# Substitutions in a minibinder against a bacterial oxidoreductase domain protein

The target is a bacterial oxidoreductase molybdopterin-binding domain-containing protein.

Target sequence: MRTFSILSWLAISLFFLTTSPHIEVVQAKGEPCQGGYSDRFCLTGKVENCRKYSLADLQQYPTSSQITVSYYSGKEGLVTKTYIGVPLMDLLNDAVIITDPTRKNDRLRKYVVVRATDCYEVVLSLAELVSDFGHQQVLVAFATGDGQPLDDKEGMARLIVPGDKSGGRSVSNISMIKVRSAP

Starting minibinder: SEEEELDSDTKEDARELISPIKYLAGYFKKQGDPAALKYLADAKEKVQTFKDPKERLKFIRETFKTMKAMLRAAGNDDDLAFLEFDDDDDQ

A model of the two together, with the target as the first chain:
């Protein structure tokens, strides 16, 4: 009389249930460049310390400053607004821009791409930002002058380029700040 | 010389990839993924064997691409999106 162990049959069944392959589910996120609000942006490129920035990260900067700017918007005409933000150069100083020591004034070949969540992009030279050249007080704004967060049209963070007559470089809904070198 | 300038750009490009690789290494260390950690340790040793900056950069790019694939397999879409911006150069 042969008796088969019930434990052997249960162990086989439990083994298949417990060894089910991890199903890689590639969830389709929205297509890149969809626009809209993002609760973070990345700072990357020719930097030693790439990172993400949240609103809280920006709020913790001791160097935040307030500026009132006036610029022309193609859709809104003349815009005058007060922002609170972190100097873009302070973010870049923390990131530590990578330079080539074998090239004289290599930092003058660097430029910064700022991209929105809808993939609108602008460029600033590093030279226009640094204190011994252009010394432009470009801000990554995260609040209006009354301390309130920016609205959904401006996003978590907006680039403020004082002295520009037109608003085309004041990127709303920043998604990326990338440091590049001239070719 | 033009060759020296190209080698300097190649070294700069390699340095640029170190930061996101360190980011990924920190993620897999936190997750306790022994296969990813062994892969990175082996890659760290192998990268030291390259004397040609172009071959070293190619290896670092392959390493980064592989680590992003491991991130994709782990289902971390948030960090993958962070590291995949401008990634039209999969070629």
């Amino acid at each position: 009389m042969r008796t088969f162990s019930i434990l052997s049959w249960l162990a086989i069944s439990l083994f298949f249930l417990t060894t089910s392959p991890h199903i890689e589910v590639v969830q389709a996120k929205g297509e890149p460049c969809q626009g809209g609000y993002s609760d973070r942006f990345c700072l990357t490129g020719k930097v030693e310390n790439c990172r993400k920035y949240s609103l809280a990260d920006l709020q913790q900067y001791p160097t935040s400053s307030q500026i009132t700017v006036s610029y022309y918007s193609g859709k809104e005409g003349l815009v005058t607004k007060t922002y609170i933000g972190v100097p873009l150069m302070d973010l870049l100083n923390d990131a530590v821009i990578i330079t080539d020591p074998t090239r004289k004034n290599d930092r003058l070949r660097k430029y910064v791409v700022v991209r929105a969540t809808d993939c609108y992009e602008v460029v600033l030279s590093l030279a226009e930002l640094v204190s011994d050249f252009g010394h432009q007080q470009v801000l990554v704004a995260f609040a209006t002058g009354d301390g309130q967060p920016l609205d959904d049209k401006e996003g978590m963070a907006r680039l403020i380029v004082p002295g520009d007559k037109s608003g085309g470089r004041s990127v709303s809904n920043i998604s990326m700040i990338k440091v590049r070198s001239a070719p | 010389s033009e060759e020296e300038e190209l080698d300097s750009d190649t070294k700069e490009d390699a340095r640029e990839l170190i930061s996101p690789i360190k980011y990924l290494a920190g993620y897999f260390k936190k997750q306790g993924d022994p296969a990813a950690l062994k892969y990175l340790a082996d890659a760290k040793e192998k990268v030291q064997t390259f004397k040609d900056p172009k071959e070293r950069l190619k290896f670092i790019r392959e390493t980064f691409k592989t680590m992003k694939a491991m991130l994709r397999a782990a289902g971390n879409d948030d960090d993958l999106a962070f590291l995949e911006f401008d990634d039209d150069d999969d070629q």

All structures and outcomes here are computed, and none comes from a binding measurement.

## P20A

Binder P20, in helix 1, rests against target C50. What does alanine do here?

The candidate is expected to be a stronger binder and becomes the best design so far. The pose shifts, A20 only grazes C50, and binder S19 stops packing against it. The benefit may lie in the helix, since proline interrupts backbone hydrogen bonding and alanine supports it.

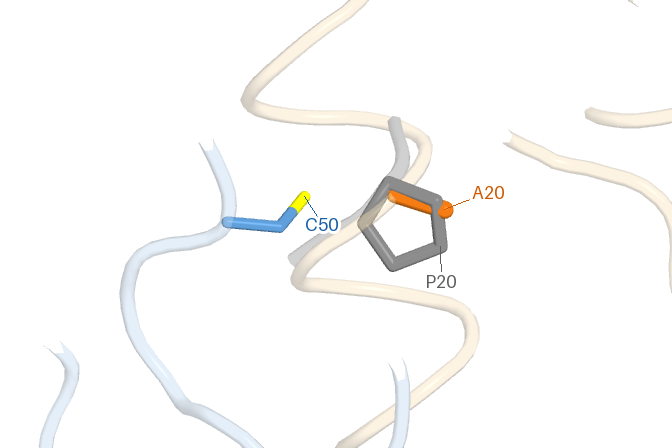
P20A beside target C50, with the old side chain gray, the new one orange and target residues blue. Throughout, dashed lines are the polar contacts of just the one model drawn; the text counts only contacts that most of the models share.

## A25H

Binder A25, in helix 1, has no lasting target contact. Does histidine make a difference?

The prediction is essentially unchanged, so A25 stays. H25 also misses the target, which may explain the tie, although the pose shifts and binder F82 picks up packing against target K52.

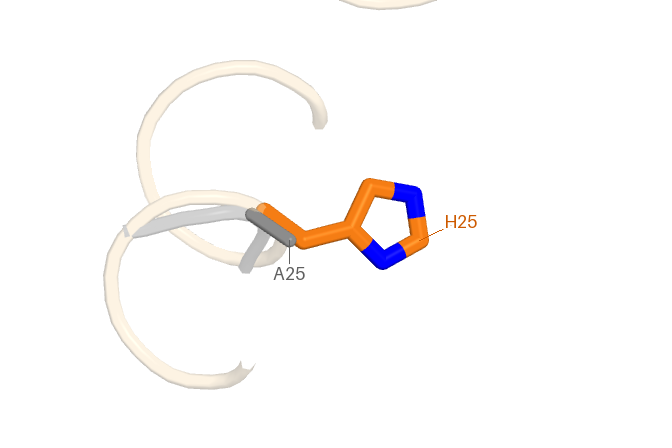
A25H, with no target residue near enough to draw.

## F82H

Binder F82, in helix 4, lies against target C42, T44 and C50. Can histidine take its place?

The result is a large predicted loss, and F82 is retained. No reliable pose emerges. In this background, a smaller, more polar ring may cover the cysteine patch too poorly.

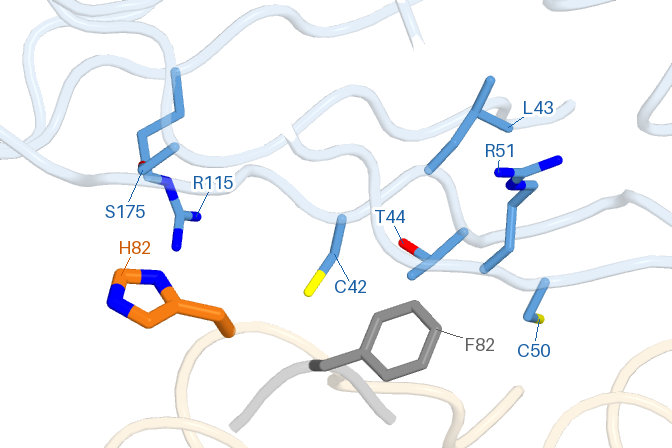
F82H with target residues including C42, T44 and C50.

## E2A

Binder E2, at the start of helix 1, makes no persistent target contact. Does removing its charge matter?

In silico, the candidate roughly matches the best design so far and is not adopted. A2 likewise stays clear of the target. The pose shifts and binder D78 loses a salt bridge to target K52, apparently at little cost.

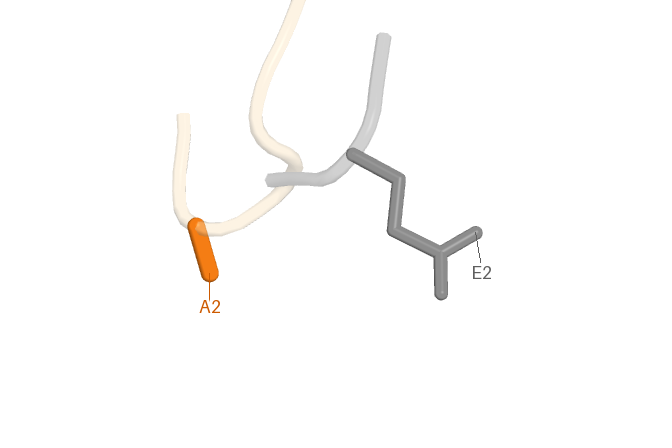
E2A, with no target residue in drawing range.

## R15Y, N76S and D79T

Binder R15 pairs with target E48, packs against I98 and hydrogen-bonds to the T99 backbone. Binder D79, in helix 4, pairs with target K52, while loop residue N76 has no steady partner. How do tyrosine, serine and threonine fare?

This candidate is expected to be a much weaker binder and is dropped. Its placement is uncertain. Removing the charges behind both salt bridges is a plausible cause, but the substitutions are not tested separately.

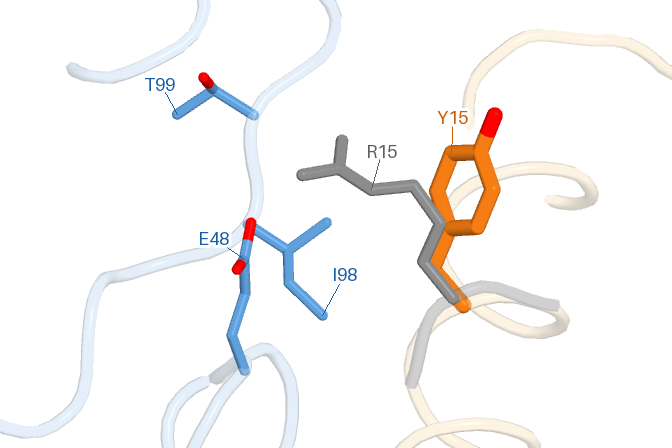
R15Y with target E48, I98 and T99.

## Y23D

In the best design so far, binder Y23 in helix 1 leans on target C50 and R51. Would aspartate suit a spot beside arginine?

It underperforms badly in silico, so Y23 remains. No dependable pose is found. The site probably needs the ring's broad packing surface, which a short acid cannot supply.

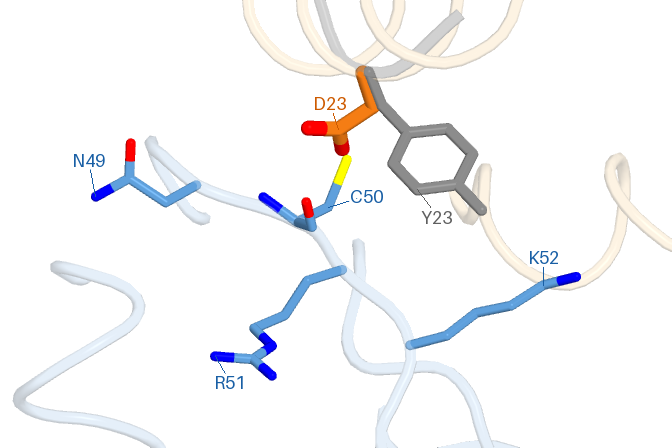
Y23D overlaid on the earlier pose, near target C50, R51 and K52.

## E84S

Binder E84, in the loop after helix 4, has no consistent target contact. What follows from serine?

There is no clear predicted gain or loss, and E84 is kept. In a shifted pose, S84 merely brushes target K178, so little seems to be given up or added.

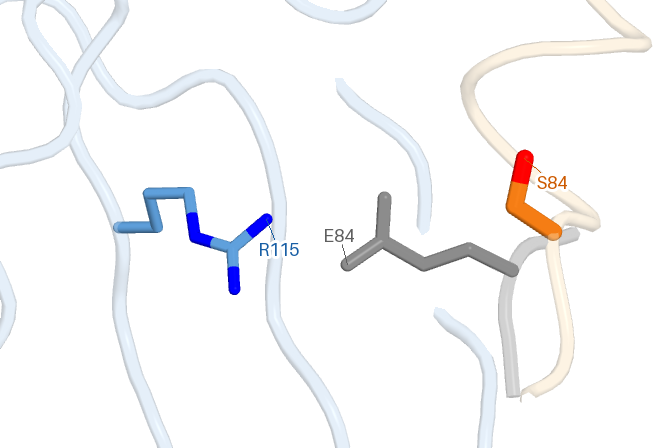
E84S near target R115.

## D13E, Y27F and L83A

Binder D13, in helix 1, forms a salt bridge with target K46. Binder Y27 and L83 lack steady target contacts. What happens when all three change?

The combination brings a predicted loss and is set aside. The binder adopts a different pose, with E13 hardly reaching target K46, F27 skimming K52 and A83 making no regular contact. The missing bridge may contribute, as may altered packing within the binder.

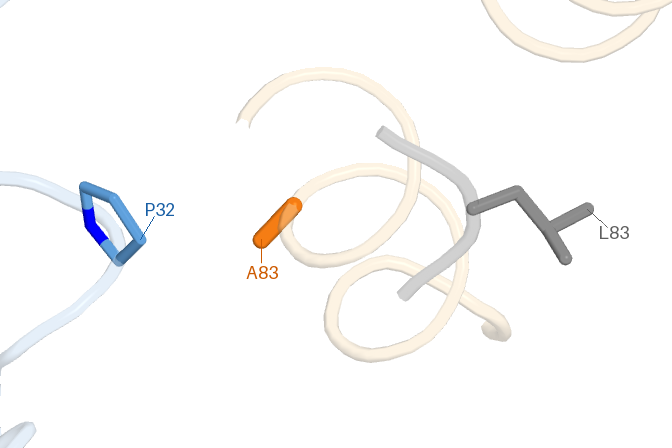
L83A near target P32, with the old binder overlaid on the new pose.

## S19R, A25L and D79G

Binder S19 packs against target E48 and hydrogen-bonds to the V47 and E48 backbone. Binder D79 pairs with target K52, and A25 has no stable partner. How does this set compare?

A far weaker binder is expected, and none of it carries forward. No trustworthy pose results. Arginine may crowd serine's niche, while glycine removes a charge and can loosen a helix, so the cause remains open.

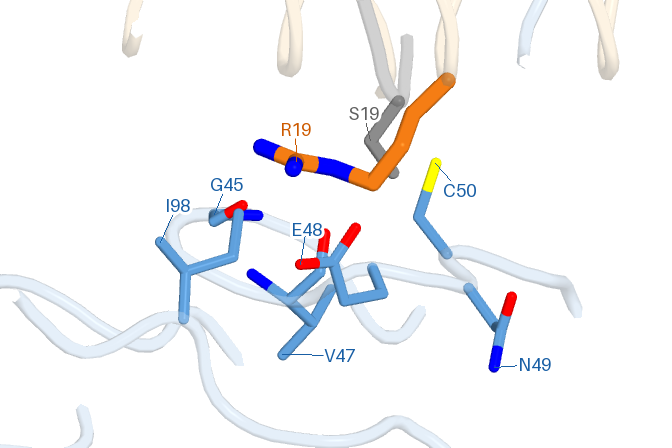
S19R overlaid on the earlier pose, near target V47, E48, N49 and C50.

## E3F, L37I and D79K

Of these binder residues, only D79 holds a steady target contact, its bridge to K52. What comes of reversing that charge alongside the other substitutions?

The predicted loss is large, and the candidate is discarded. Its pose is unresolved. Repulsion between binder K79 and target K52 is a reasonable suspect, though F3 and I37 cannot be cleared.

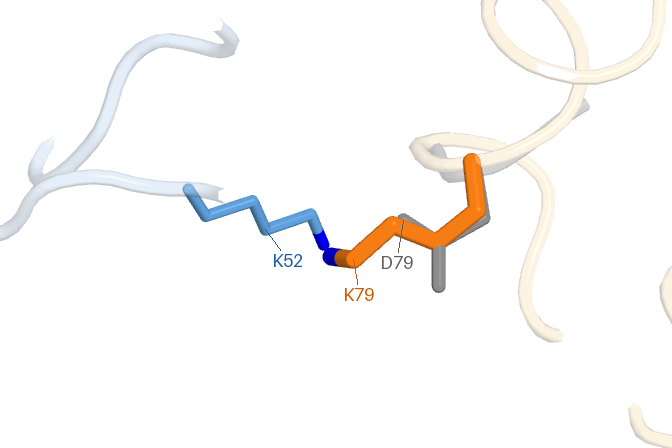
D79K overlaid on the earlier pose, beside target K52.

## A14K, Y23N and A25H

Binder Y23 covers target C50 and R51, whereas A14 and A25 have no regular target partners. How do lysine, asparagine and histidine do together?

They heavily underperform in silico and are not kept. No convincing pose appears. A25H alone is neutral and Y23D alone is very costly, which points toward the missing ring, although A14K may contribute.

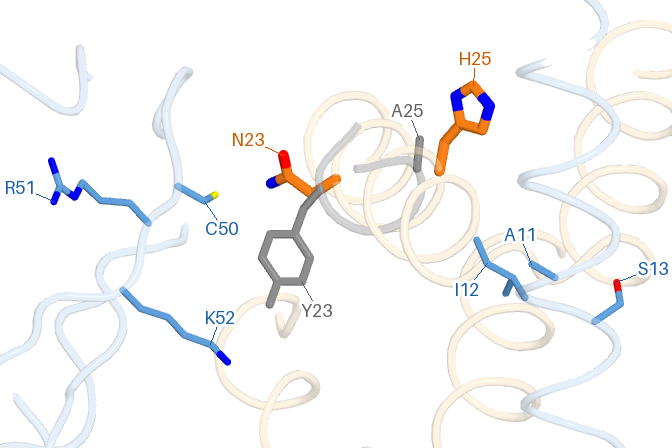
Y23N and A25H with target residues including C50, R51 and K52.

## D13E, F28M and F59I

Binder D13 bridges to target K46, while F28 in helix 1 and F59 in helix 3 make no lasting target contact. What is the joint effect?

The candidate is expected to be a weaker binder, so the best design so far stands. E13 scarcely meets target K46, and M28 and I59 remain off the interface. As the pose shifts, binder E12 and S19 gain hydrogen bonds to the target backbone, but binder D9, D78 and F82 lose contacts with target R109, K52 and C50, respectively. These losses may outweigh the gains.

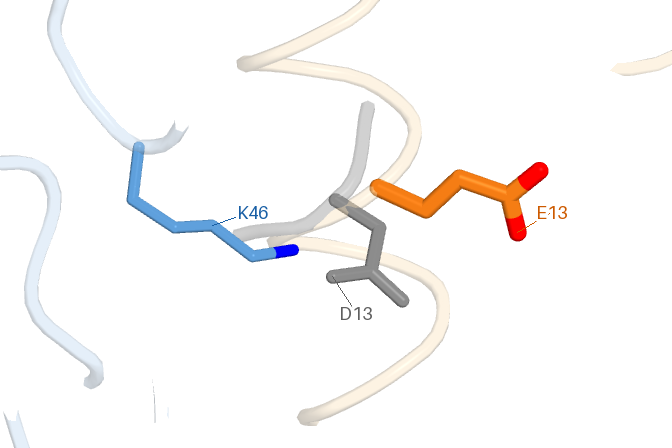
D13E beside target K46, with the old binder overlaid on the new pose.

## R15K, A36L and M70L

Binder R15 engages target E48, I98 and T99, while A36 and M70 have no steady partners there. How does lysine fare with two new leucines?

The set underperforms in silico and is left behind. In a different pose, K15 retains only the packing against target I98, and neither leucine engages the target. Arginine's branched tip may be needed to reach E48 and T99 together, though the leucines could also matter.

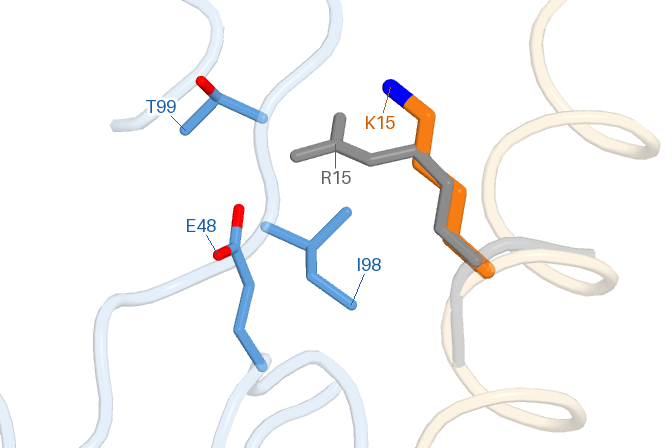
R15K with target E48, I98 and T99.

## D13K, D33L and L83V

Binder D13 pairs with target K46, while loop residue D33 and helix 4 residue L83 have no consistent target contact. What does this trio do?

A predicted loss rules it out. K13 barely reaches target K46, and L33 and V83 find no partners. The shifted pose adds a hydrogen bond from binder S8 to target T102, but breaks the binder-to-target links D9–R109, E12–S181 and D78–K52. Every candidate that replaces D13 loses its bridge, suggesting that both charge and length matter, although none isolates the position.

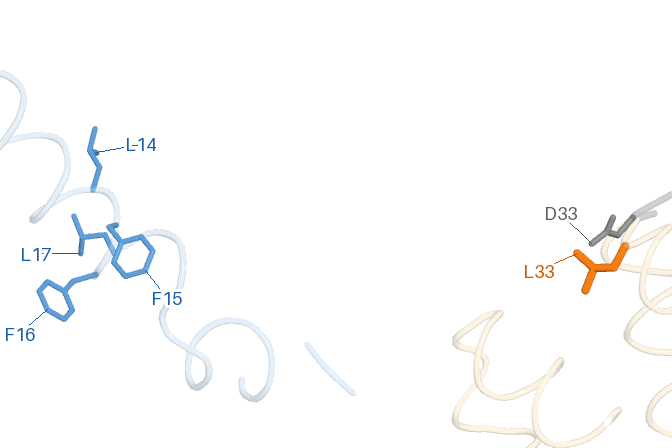
D33L near target L14, F15, F16 and L17.

## E5R, F82H and D86E

Binder E5, in helix 1, now has no steady target contact. Binder F82 packs against target C42, T44 and C50, and D86 in the tail pairs with target R180. How does this combination perform?

It delivers a large predicted gain and becomes the best design so far, with all three substitutions carried forward. H82 packs against target C42, C50 and R51, while E86 keeps the R180 bridge and adds a backbone hydrogen bond. The pose shifts, bringing binder E12 against target D100 and breaking the bridge from binder D78 to target K52.

R5 sits near the like-charged target R103, which does not explain a gain. Since F82H alone is very costly, histidine's fit probably depends on its companions, and no single substitution can take the credit.

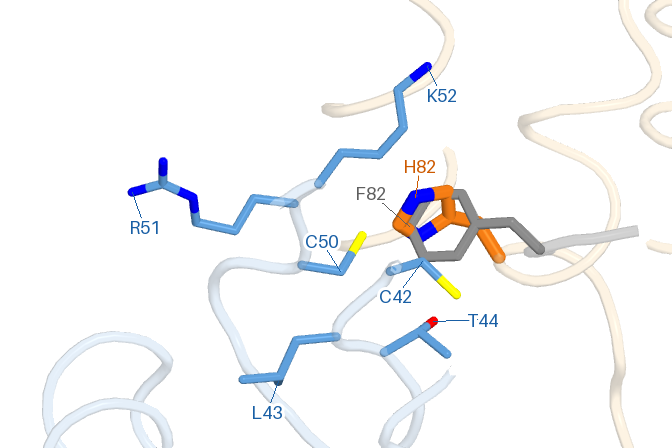
F82H with target residues including C42, C50 and R51.

## E12Y, E16F and E84T

Binder E12 bridges to target R109 and K110 and packs against K46 and I98 through D100. Binder E16 pairs with target K46, and binder E84 now pairs with target R115 and K178. Can uncharged side chains serve here?

The candidate is expected to be a much weaker binder and is not retained. It has no credible pose. Stripping these acids from a positively charged surface is the likely reason, though their individual shares are unknown.

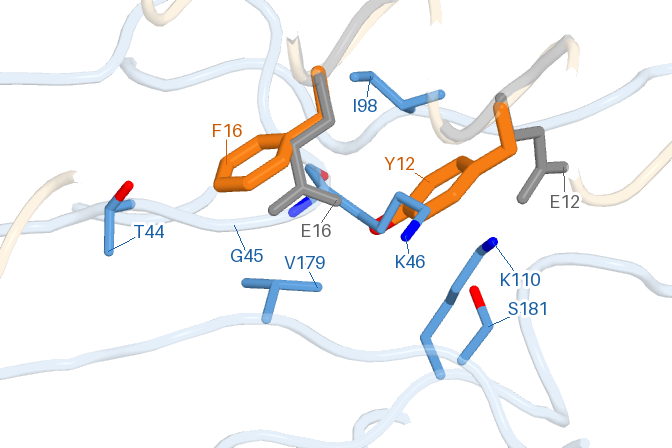
E12Y and E16F overlaid on the earlier pose, near target residues including K46, I98 and K110.

## The best design overall

The best design carries E5R, P20A, F82H and D86E. It far outperforms the starting minibinder in silico, with a confidently modelled interface.

Its sequence: SEEERLDSDTKEDARELISAIKYLAGYFKKQGDPAALKYLADAKEKVQTFKDPKERLKFIRETFKTMKAMLRAAGNDDDLAHLEFEDDDDQ

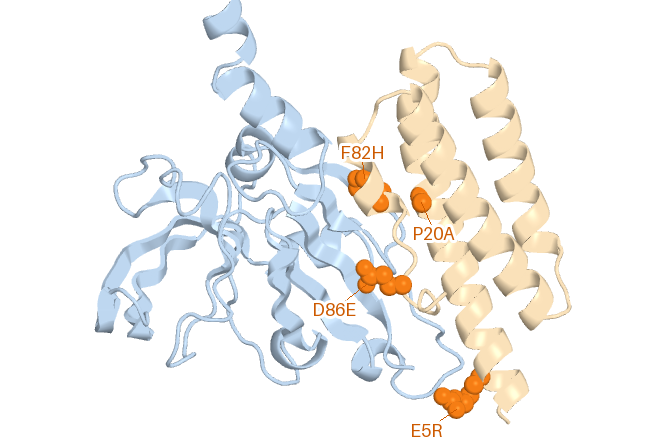
The whole complex, with the target pale blue, the binder pale orange and side chains that differ from the start as orange spheres.

## What this target wants

The predictions favor acids facing the target's lysines and arginines. On helix 1, binder D9 meets target R103 and R109, E12 meets R109 and K110, and D13 and E16 meet K46. Farther along, binder D78 and D79 meet target R40 and K52, E84 meets R115 and K178, and E86 and D87 meet R180.

Around target E48, they favor arginine at binder position 15 and a small hydrogen-bonding side chain at 19, with alanine preferred to proline at 20. The patch around target C50 suits rings at binder positions 23 and 82, with histidine at 82 favored only alongside E5R and D86E.

The predictions argue against a short polar residue at binder position 23 and against F82H alone. They also discourage replacing binder D13, R15, S19 or D79, or stripping out E12, E16 and E84 together, though that evidence comes only from combined substitutions.